The target is a cytoplasmic protein from Streptococcus.

Target sequence: MADLQKLPVQAKEVFGEQVYVTPTVDERVPTGRMIFEPYRVFKVSGEKQQDVSVRVVGLANSEIPKRLSRVEFTGLEMSVSSIQSRGKTKREVTFIAKSMKVVK

Starting minibinder sequence: SGYMLVAQLENIAFEAAQSRRAKREMIKVLLRLRGEVRLSSEGVRRVDDFIRNIFSMKNYEFLKSLMQLLQYLEDVLDEQAAAARNN

In silico complex, binder last:
């Protein structure tokens, strides 16, 4: 079993009490024989932070917000990604959630 | 080398997010880096501010702050390495 370095985190710790997503979404869907769950990346904002990318797996197309929406996440976790670009490592905290739903 | 110390900090990052003992080890490495790498007054301030707050930061804030600090320190080291090659 591979050890994934992920930590659970409360959305209010990252964003504050009210959490919003913009209608812009970036989608990563397997094509051909690629092996990973389809996911979408949303830009998420709150009083503490804005424009944070959160990956959400298993979201149906009908569940994608069409406009700025208040949301709740289930199973939010954080990790660190390292990307090499032009011989330089770039580090950032990244987020994944098991689900996202629009709330009033 | 400074790069080795940065790698050491990155390797213990998740453990340090969850452990006061690992945070204490991280402080030792940071102080060693502060002493071994020529840092500007801004660089010194960034390291010292991180150390000052290390126990009060929650997991997200800790990891975010650490990654930003490591990126800054690596940028400094890259700049010094480039300058050394030109001398």
């Amino acid at each position: 079993m591979a050890d994934l370095q992920k930590l659970p985190v409360q959305a209010k710790e990252v964003f504050g009490e009210q959490v919003y997503v913009t209608p812009t979404v970036d989608e990563r869907v397997p094509t051909g024989r690629m092996i990973f769950e389809p996911y979408r990346v949303f830009k998420v904002s709150g009083e503490k932070q804005q424009d944070v990318s959160v990956r959400v797996v298993g979201l149906a197309n009908s569940e994608i917000p069409k406009r700025l929406s208040r949301v709740e996440f289930t199973g939010l976790e954080m990790s660190v990604s390292s990307i090499q670009s032009r011989g330089k490592t770039k580090r950032e905290v990244t987020f994944i959630a098991k689900s996202m739903k629009v709330v009033k | 080398s400074g790069y080795m110390l940065v790698a050491q900090l990155e390797n213990i990052a998740f453990e340090a997010a969850q452990s006061r003992r690992a945070k204490r080890e991280m402080i030792k490495v940071l102080l060693r880096l502060r002493g071994e790498v020529r840092l500007s007054s801004e660089g010194v301030r960034r390291v010292d501010d991180f150390i000052r707050n290390i126990f009060s930061m929650k997991n997200y804030e800790f990891l975010k702050s650490l990654m930003q600090l490591l990126q800054y320190l690596e940028d400094v080291l890259d700049e010094q390495a480039a300058a050394a090659r030109n001398n």

All structures, and all verdicts on whether a substitution strengthens, weakens or maintains binding, are computed rather than measured.

What happens when the binder's fourth helix takes L63Y and M67K?

Prediction: The candidate ranks far worse and cannot be placed reliably on the target. In the parent sequence, Leu63 rests on target Met78, and Met67 on target Val80 and Arg91. Tyrosine may crowd this patch, while lysine may be repelled by the arginine.

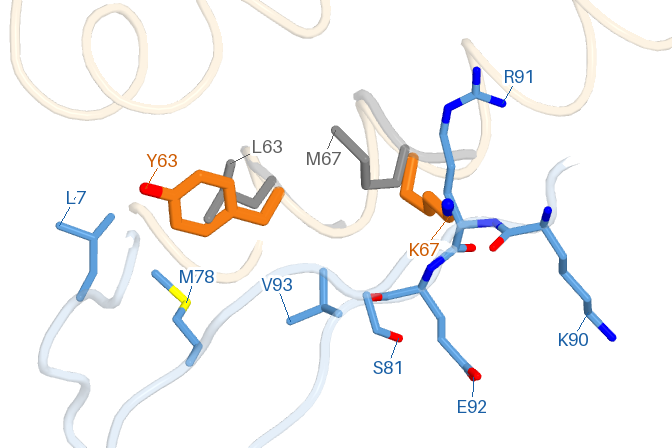
L63Y and M67K are overlaid on the parent pose near target Met78 and Arg91, with old side chains gray, new ones orange and target residues blue. Throughout, dashed lines are the polar contacts of just the one model drawn; the description keeps to bonds found in a majority of the models.

How do N59Y, Y60L, K64L and D75Q fare in the same helix?

Prediction: They are strongly disfavored by the calculation, leaving no trustworthy pose. Binder Tyr60 originally nestles among target Val14, Met78, Val93 and Phe95, a pocket leucine may fill poorly. The substitutions also replace binder Asn59 beside target Leu7, and remove the groups linking binder Lys64 to target Gln49 and binder Asp75 to target Lys88, so no single cause is established.

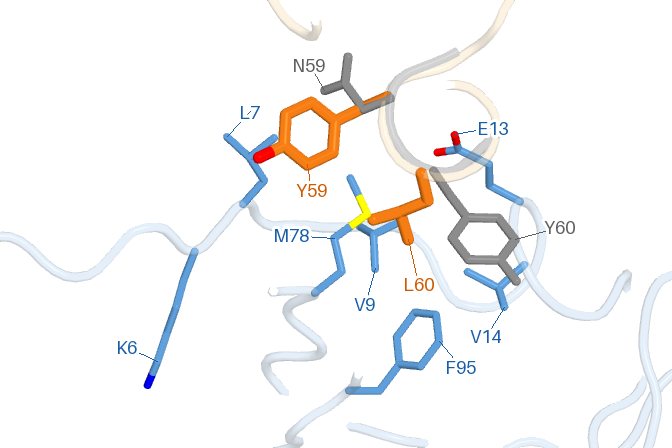
Y60L and N59Y are overlaid on the parent pose near target Leu7, Val14 and Met78.

What about E10L in the first helix with L70D in the fourth?

Prediction: The pair is predicted to impair binding severely, and its placement is uncertain. Binder Glu10 and Leu70 both lie against target Arg91, the glutamate forming a salt bridge. Arginine has a charged tip and a hydrocarbon stem, and exchanging acidic and nonpolar partners may mismatch both.

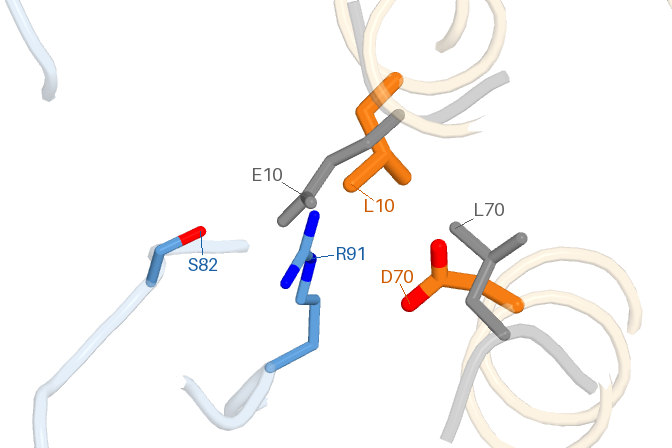
E10L and L70D appear with target Ser82 and Arg91.

Does K58G, in a binder loop, combine well with E74P in the fourth helix?

Prediction: This candidate ranks far worse, without a dependable pose. In the parent sequence, Lys58 touches target Glu13 and Glu74 pairs with target Arg91. Proline removes that negative charge and may distort the helix, though its effect is not isolated.

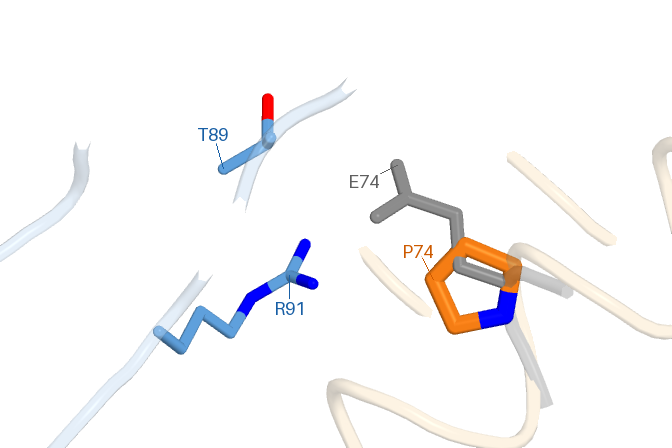
E74P is overlaid on the parent pose near target Thr89 and Arg91.

What follows from N59I and Q71Y, both in the fourth helix?

Prediction: The calculation strongly disfavors them and settles on no clear complex. Binder Asn59 originally meets target Leu7 and Met78, while binder Gln71 hydrogen-bonds to the backbone of target Arg91. A bulky ring may be unable to reproduce that amide's bond.

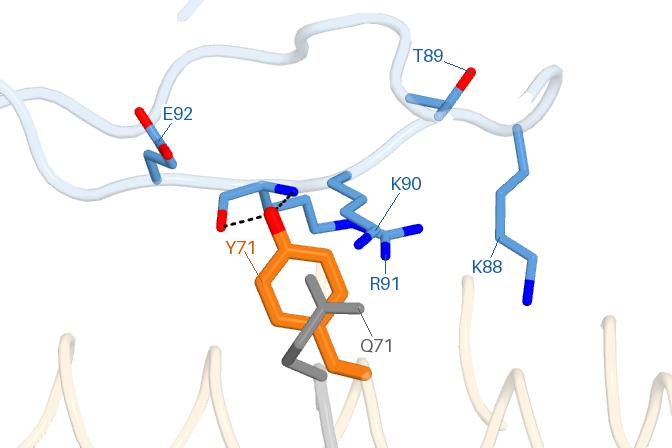
Q71Y is shown beside target Lys88 through Glu92.

How does the binder respond to F14G and Y60R?

Prediction: It ranks far worse, and its position is unresolved. Binder Phe14 normally reaches from the first helix across target Gln5, Lys6, Leu7, Ser79 and Val80. Glycine offers no side chain to cover that surface, and arginine at 60 brings charge to a largely nonpolar pocket. Either could be costly.

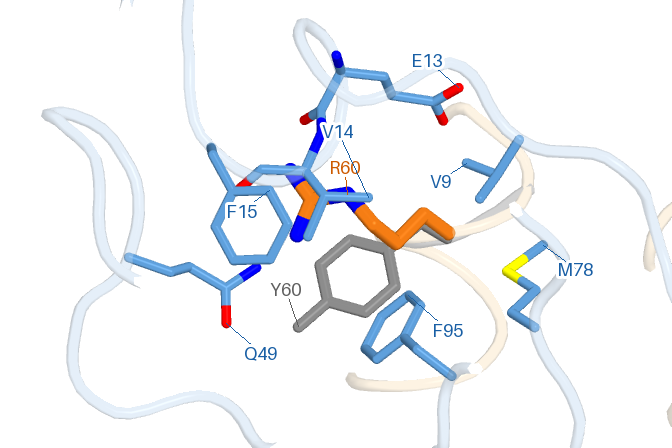
Y60R is overlaid on the parent pose near target Val14, Met78 and Phe95.

What is the effect of E10Q with Y60F?

Prediction: The candidate ranks about the same, and the parent sequence is kept. Binder Gln10 replaces the salt bridge to target Arg91 with a hydrogen bond. Binder Phe60 loses the hydrogen bond to target Gln49 but retains the packing, suggesting that the ring matters more than the hydroxyl.

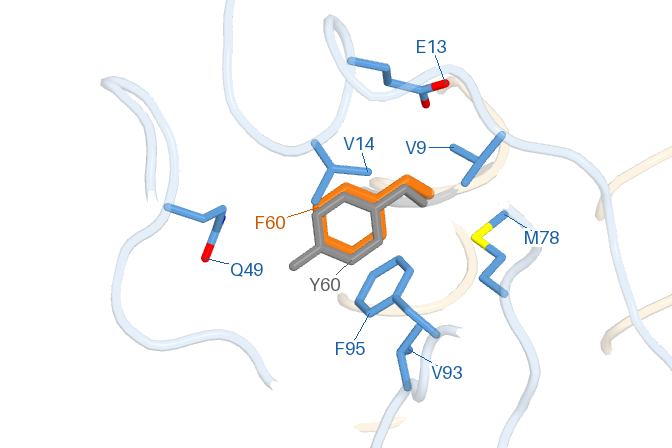
Y60F appears among target Val14, Gln49, Met78 and Phe95.

How does Q18Y alone, in the first helix, compare?

Prediction: It ranks worse. Binder Gln18 lies against Leu7 in a target loop. A rigid ring may fit awkwardly there, but the candidate's pose is too uncertain to show why.

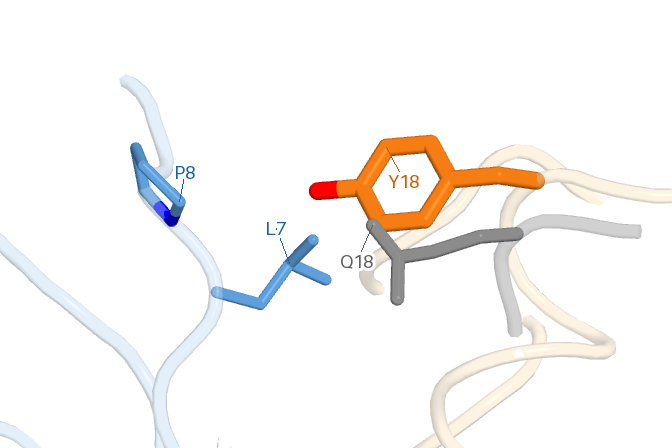
Q18Y is shown with target Leu7 and Pro8.

What does N59D do at the start of the fourth helix?

Prediction: It is predicted to improve binding and enters the parent sequence. Binder Asn59 rests on target Leu7 and Met78, whereas Asp59 only grazes the methionine, so contacts do not explain the gain. Aspartate often stabilizes the first turn of a helix, which is one possible reason.

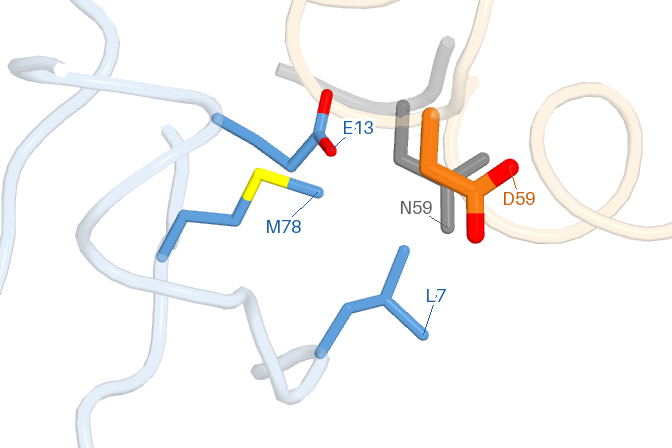
N59D appears near target Leu7, Glu13 and Met78.

On this background, where do K58H and D75E rank?

Prediction: They rank far worse, with no reliable arrangement of the chains. Histidine largely gives up the charge that binder Lys58 offers target Glu13. Glutamate at 75 keeps its charge, but the extra length may misalign the salt bridge to target Lys88.

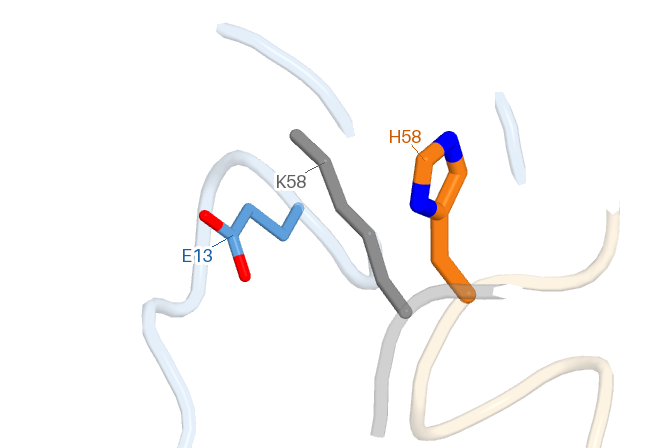
K58H is shown beside target Glu13.

What if K58H is paired with Q18I instead?

Prediction: The calculation disfavors this pair. Binder His58 makes no lasting contact, and Ile18 merely brushes target Leu4 and Leu7. Binder Phe14 gains target Leu4, but binder Tyr60 loses target Val93. Looser packing overall may account for the decline.

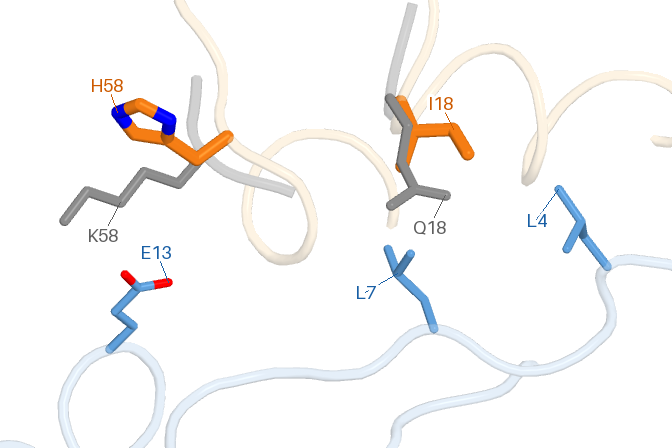
Q18I and K58H appear with target Leu4, Leu7 and Glu13.

How about A17L in the first helix with L63A in the fourth?

Prediction: Together they are predicted to impair binding greatly, and no credible pose emerges. Binder Ala17 sits just within reach of target Leu7, while binder Leu63 covers target Met78. Enlarging the first may cause crowding, and shrinking the second may leave a cavity.

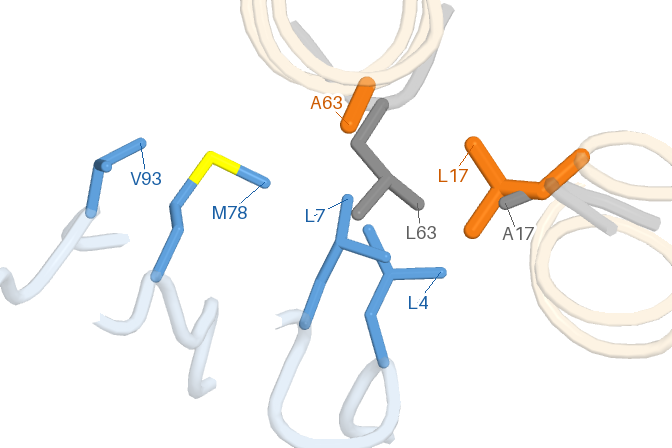
L63A and A17L are shown near target Leu7, Met78 and Val93.

What comes of F14I with K58G?

Prediction: The candidate ranks better, and both substitutions are carried forward. Binder Ile14 retains only target Gln5 and Ser79, and binder Gly58 lets go of target Glu13. Binder Ala13, Asp59 and Met67 gain contact with target Val80, Leu7 and Glu92, respectively, although binder Asp78 loses its salt bridge to target Lys88. The binder may settle differently, perhaps helped by a more flexible loop. Glycine's presence here also points to proline as the likelier problem in the earlier K58G pair.

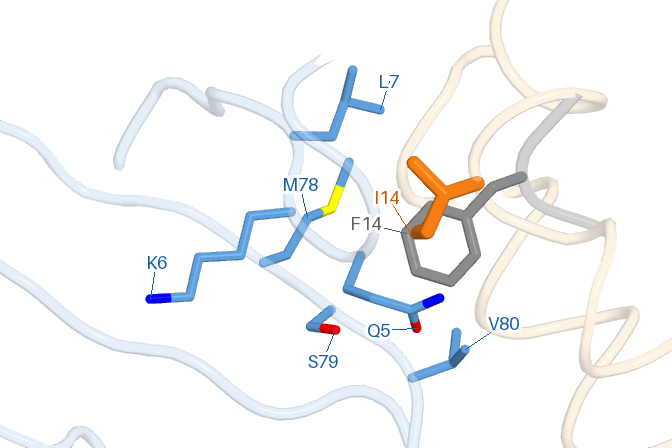
F14I appears with target Gln5, Leu7, Ser79 and Val80.

Where does the combination I14F, G58D, M67F and Q71N land?

Prediction: It is predicted to leave binding about unchanged and is not adopted. Binder Phe14 recovers its broad footprint, Phe67 adds target Val93, and Asn71 hydrogen-bonds to both backbone and side chain of target Arg91. Binder Asp58 skims target Glu13 and Lys48. Its approach to the like-charged glutamate could offset gains elsewhere.

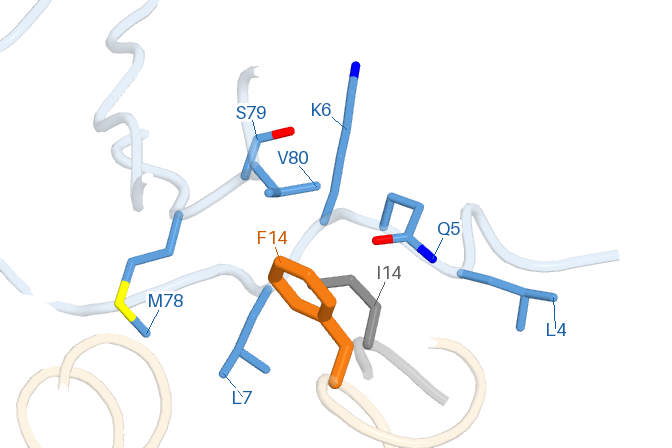
I14F is shown with target Gln5, Lys6, Leu7 and Val80.

What do A17V and D59P bring?

Prediction: The candidate ranks worse. Binder Val17 gains packing against target Leu7 and Met78, but Pro59 gives up the aspartate's contact with that leucine. Binder Glu10, Ala13 and Ile14 also lose contacts with target Ser82, Val80 and Ser79, respectively. Added bulk may displace the first helix, or the aspartate may be missed.

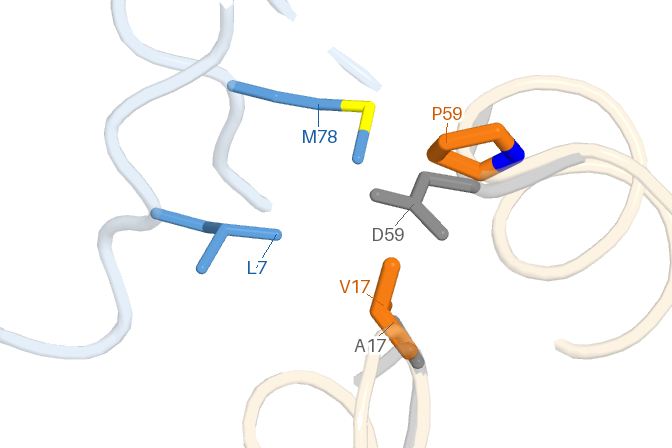
D59P and A17V appear near target Leu7 and Met78, with the parent binder overlaid on the new pose.

How does Q71L fare by itself?

Prediction: It is strongly disfavored by the calculation, with no convincing pose. Binder Gln71 hydrogen-bonds to the backbone of target Thr89 and Arg91. Leucine is similar in size but its side chain cannot make such bonds, suggesting that this target strand needs a well-placed polar partner.

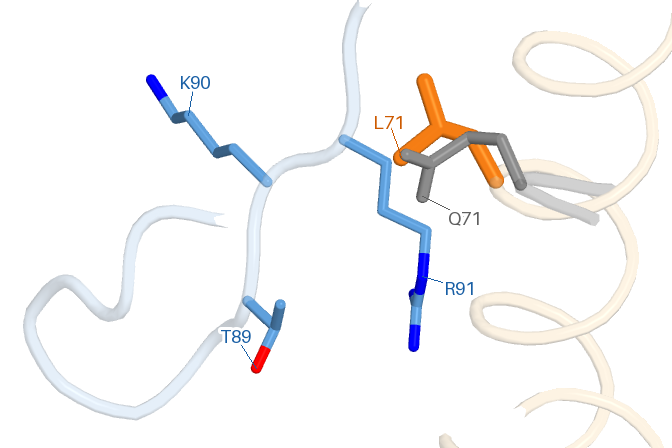
Q71L is shown beside target Thr89, Lys90 and Arg91.

What results from E10Y, G58Q, Y60K and E74N?

Prediction: The set ranks far worse and cannot be positioned with certainty. Binder Gly58 has no stable contact to lose, but Glu10 and Glu74 both pair with target Arg91. Removing those charges while putting lysine into the nonpolar pocket occupied by binder Tyr60 plausibly disrupts both regions.

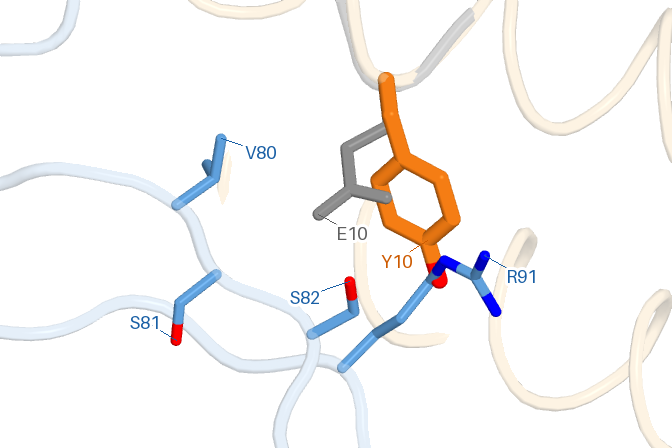
E10Y is overlaid on the parent pose near target Ser82 and Arg91.

How do V6I, E10D, I14F and Q71N perform together?

Prediction: They are favored by the calculation and join the parent sequence. Binder Ile6, like valine, hardly reaches target Arg91, while Asp10 keeps the salt bridge to it but loses the bonds to target Ser82. Binder Phe14 again spreads across its patch, and Asn71 bonds to target Arg91 while leaning on target Lys90. Binder Asp75 and Asp78 gain salt bridges to target Lys90 and Lys88, respectively. Since I14F and Q71N also occur in a neutral candidate, the benefit belongs to the combination.

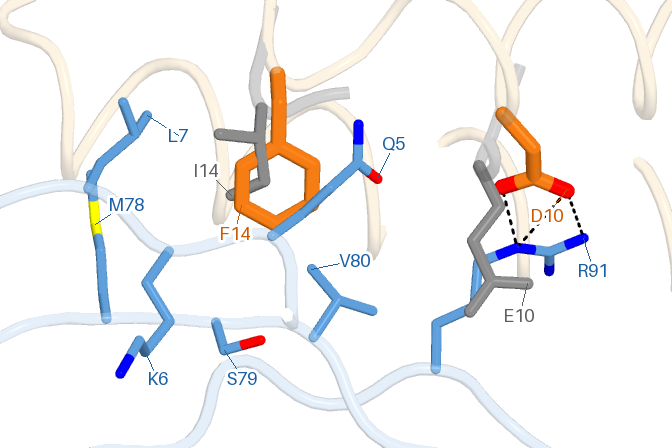
I14F and E10D appear with target Leu7, Val80 and Arg91.

What does A17Y do on its own?

Prediction: It is predicted to impair binding. Unlike the small alanine, binder Tyr17 presses on target Leu7 and Met78 and hydrogen-bonds to the backbone of target Pro8. However, binder Phe14 loses target Lys6 and Ser79, binder Gln18 loses target Leu7, and binder Asp59 nears the like-charged target Glu13. The ring seems to gain contacts at its neighbors' expense.

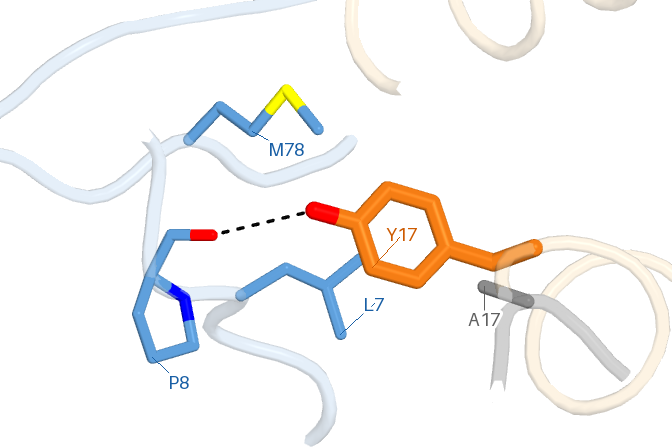
A17Y is shown with target Leu7, Pro8 and Met78.

The best design overall carries V6I, E10D, K58G, N59D and Q71N, with binder Phe14 restored. It ranks far better than the start, and its interface is predicted with confidence.

Final sequence: SGYMLIAQLDNIAFEAAQSRRAKREMIKVLLRLRGEVRLSSEGVRRVDDFIRNIFSMGDYEFLKSLMQLLNYLEDVLDEQAAAARNN

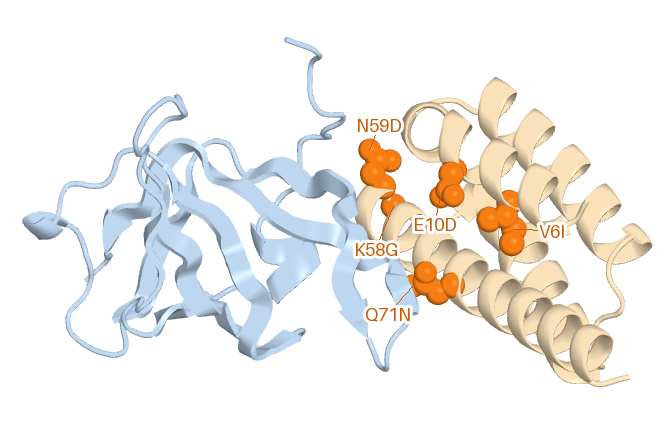
The whole final complex shows the target in pale blue, the binder in pale orange and side chains that differ from the start as orange spheres.

The predictions favor a binder with nonpolar packing around target Met78 and acidic partners for the target's basic strand. The packing comes from an aromatic ring at binder position 60, leucine at 63, and sizeable hydrophobic residues at 14 (phenylalanine or isoleucine) and 67 (methionine or phenylalanine). Around target Arg91, the preferred binder has an amide at 71, leucine at 70 and acids at 10 and 74, although glutamine appears tolerable at 10. Binder aspartates at 75 and 78 complement target Lys88 and Lys90. Aspartate is also favored at binder position 59, and glycine is accommodated at 58.

The calculations argue against leucine at binder position 71 and tyrosine at 17 or 18. With less certainty, because these substitutions come in groups, they also discourage positive charge at 60 or 67, very small residues at 14 or 63, histidine at 58 and proline in the fourth helix.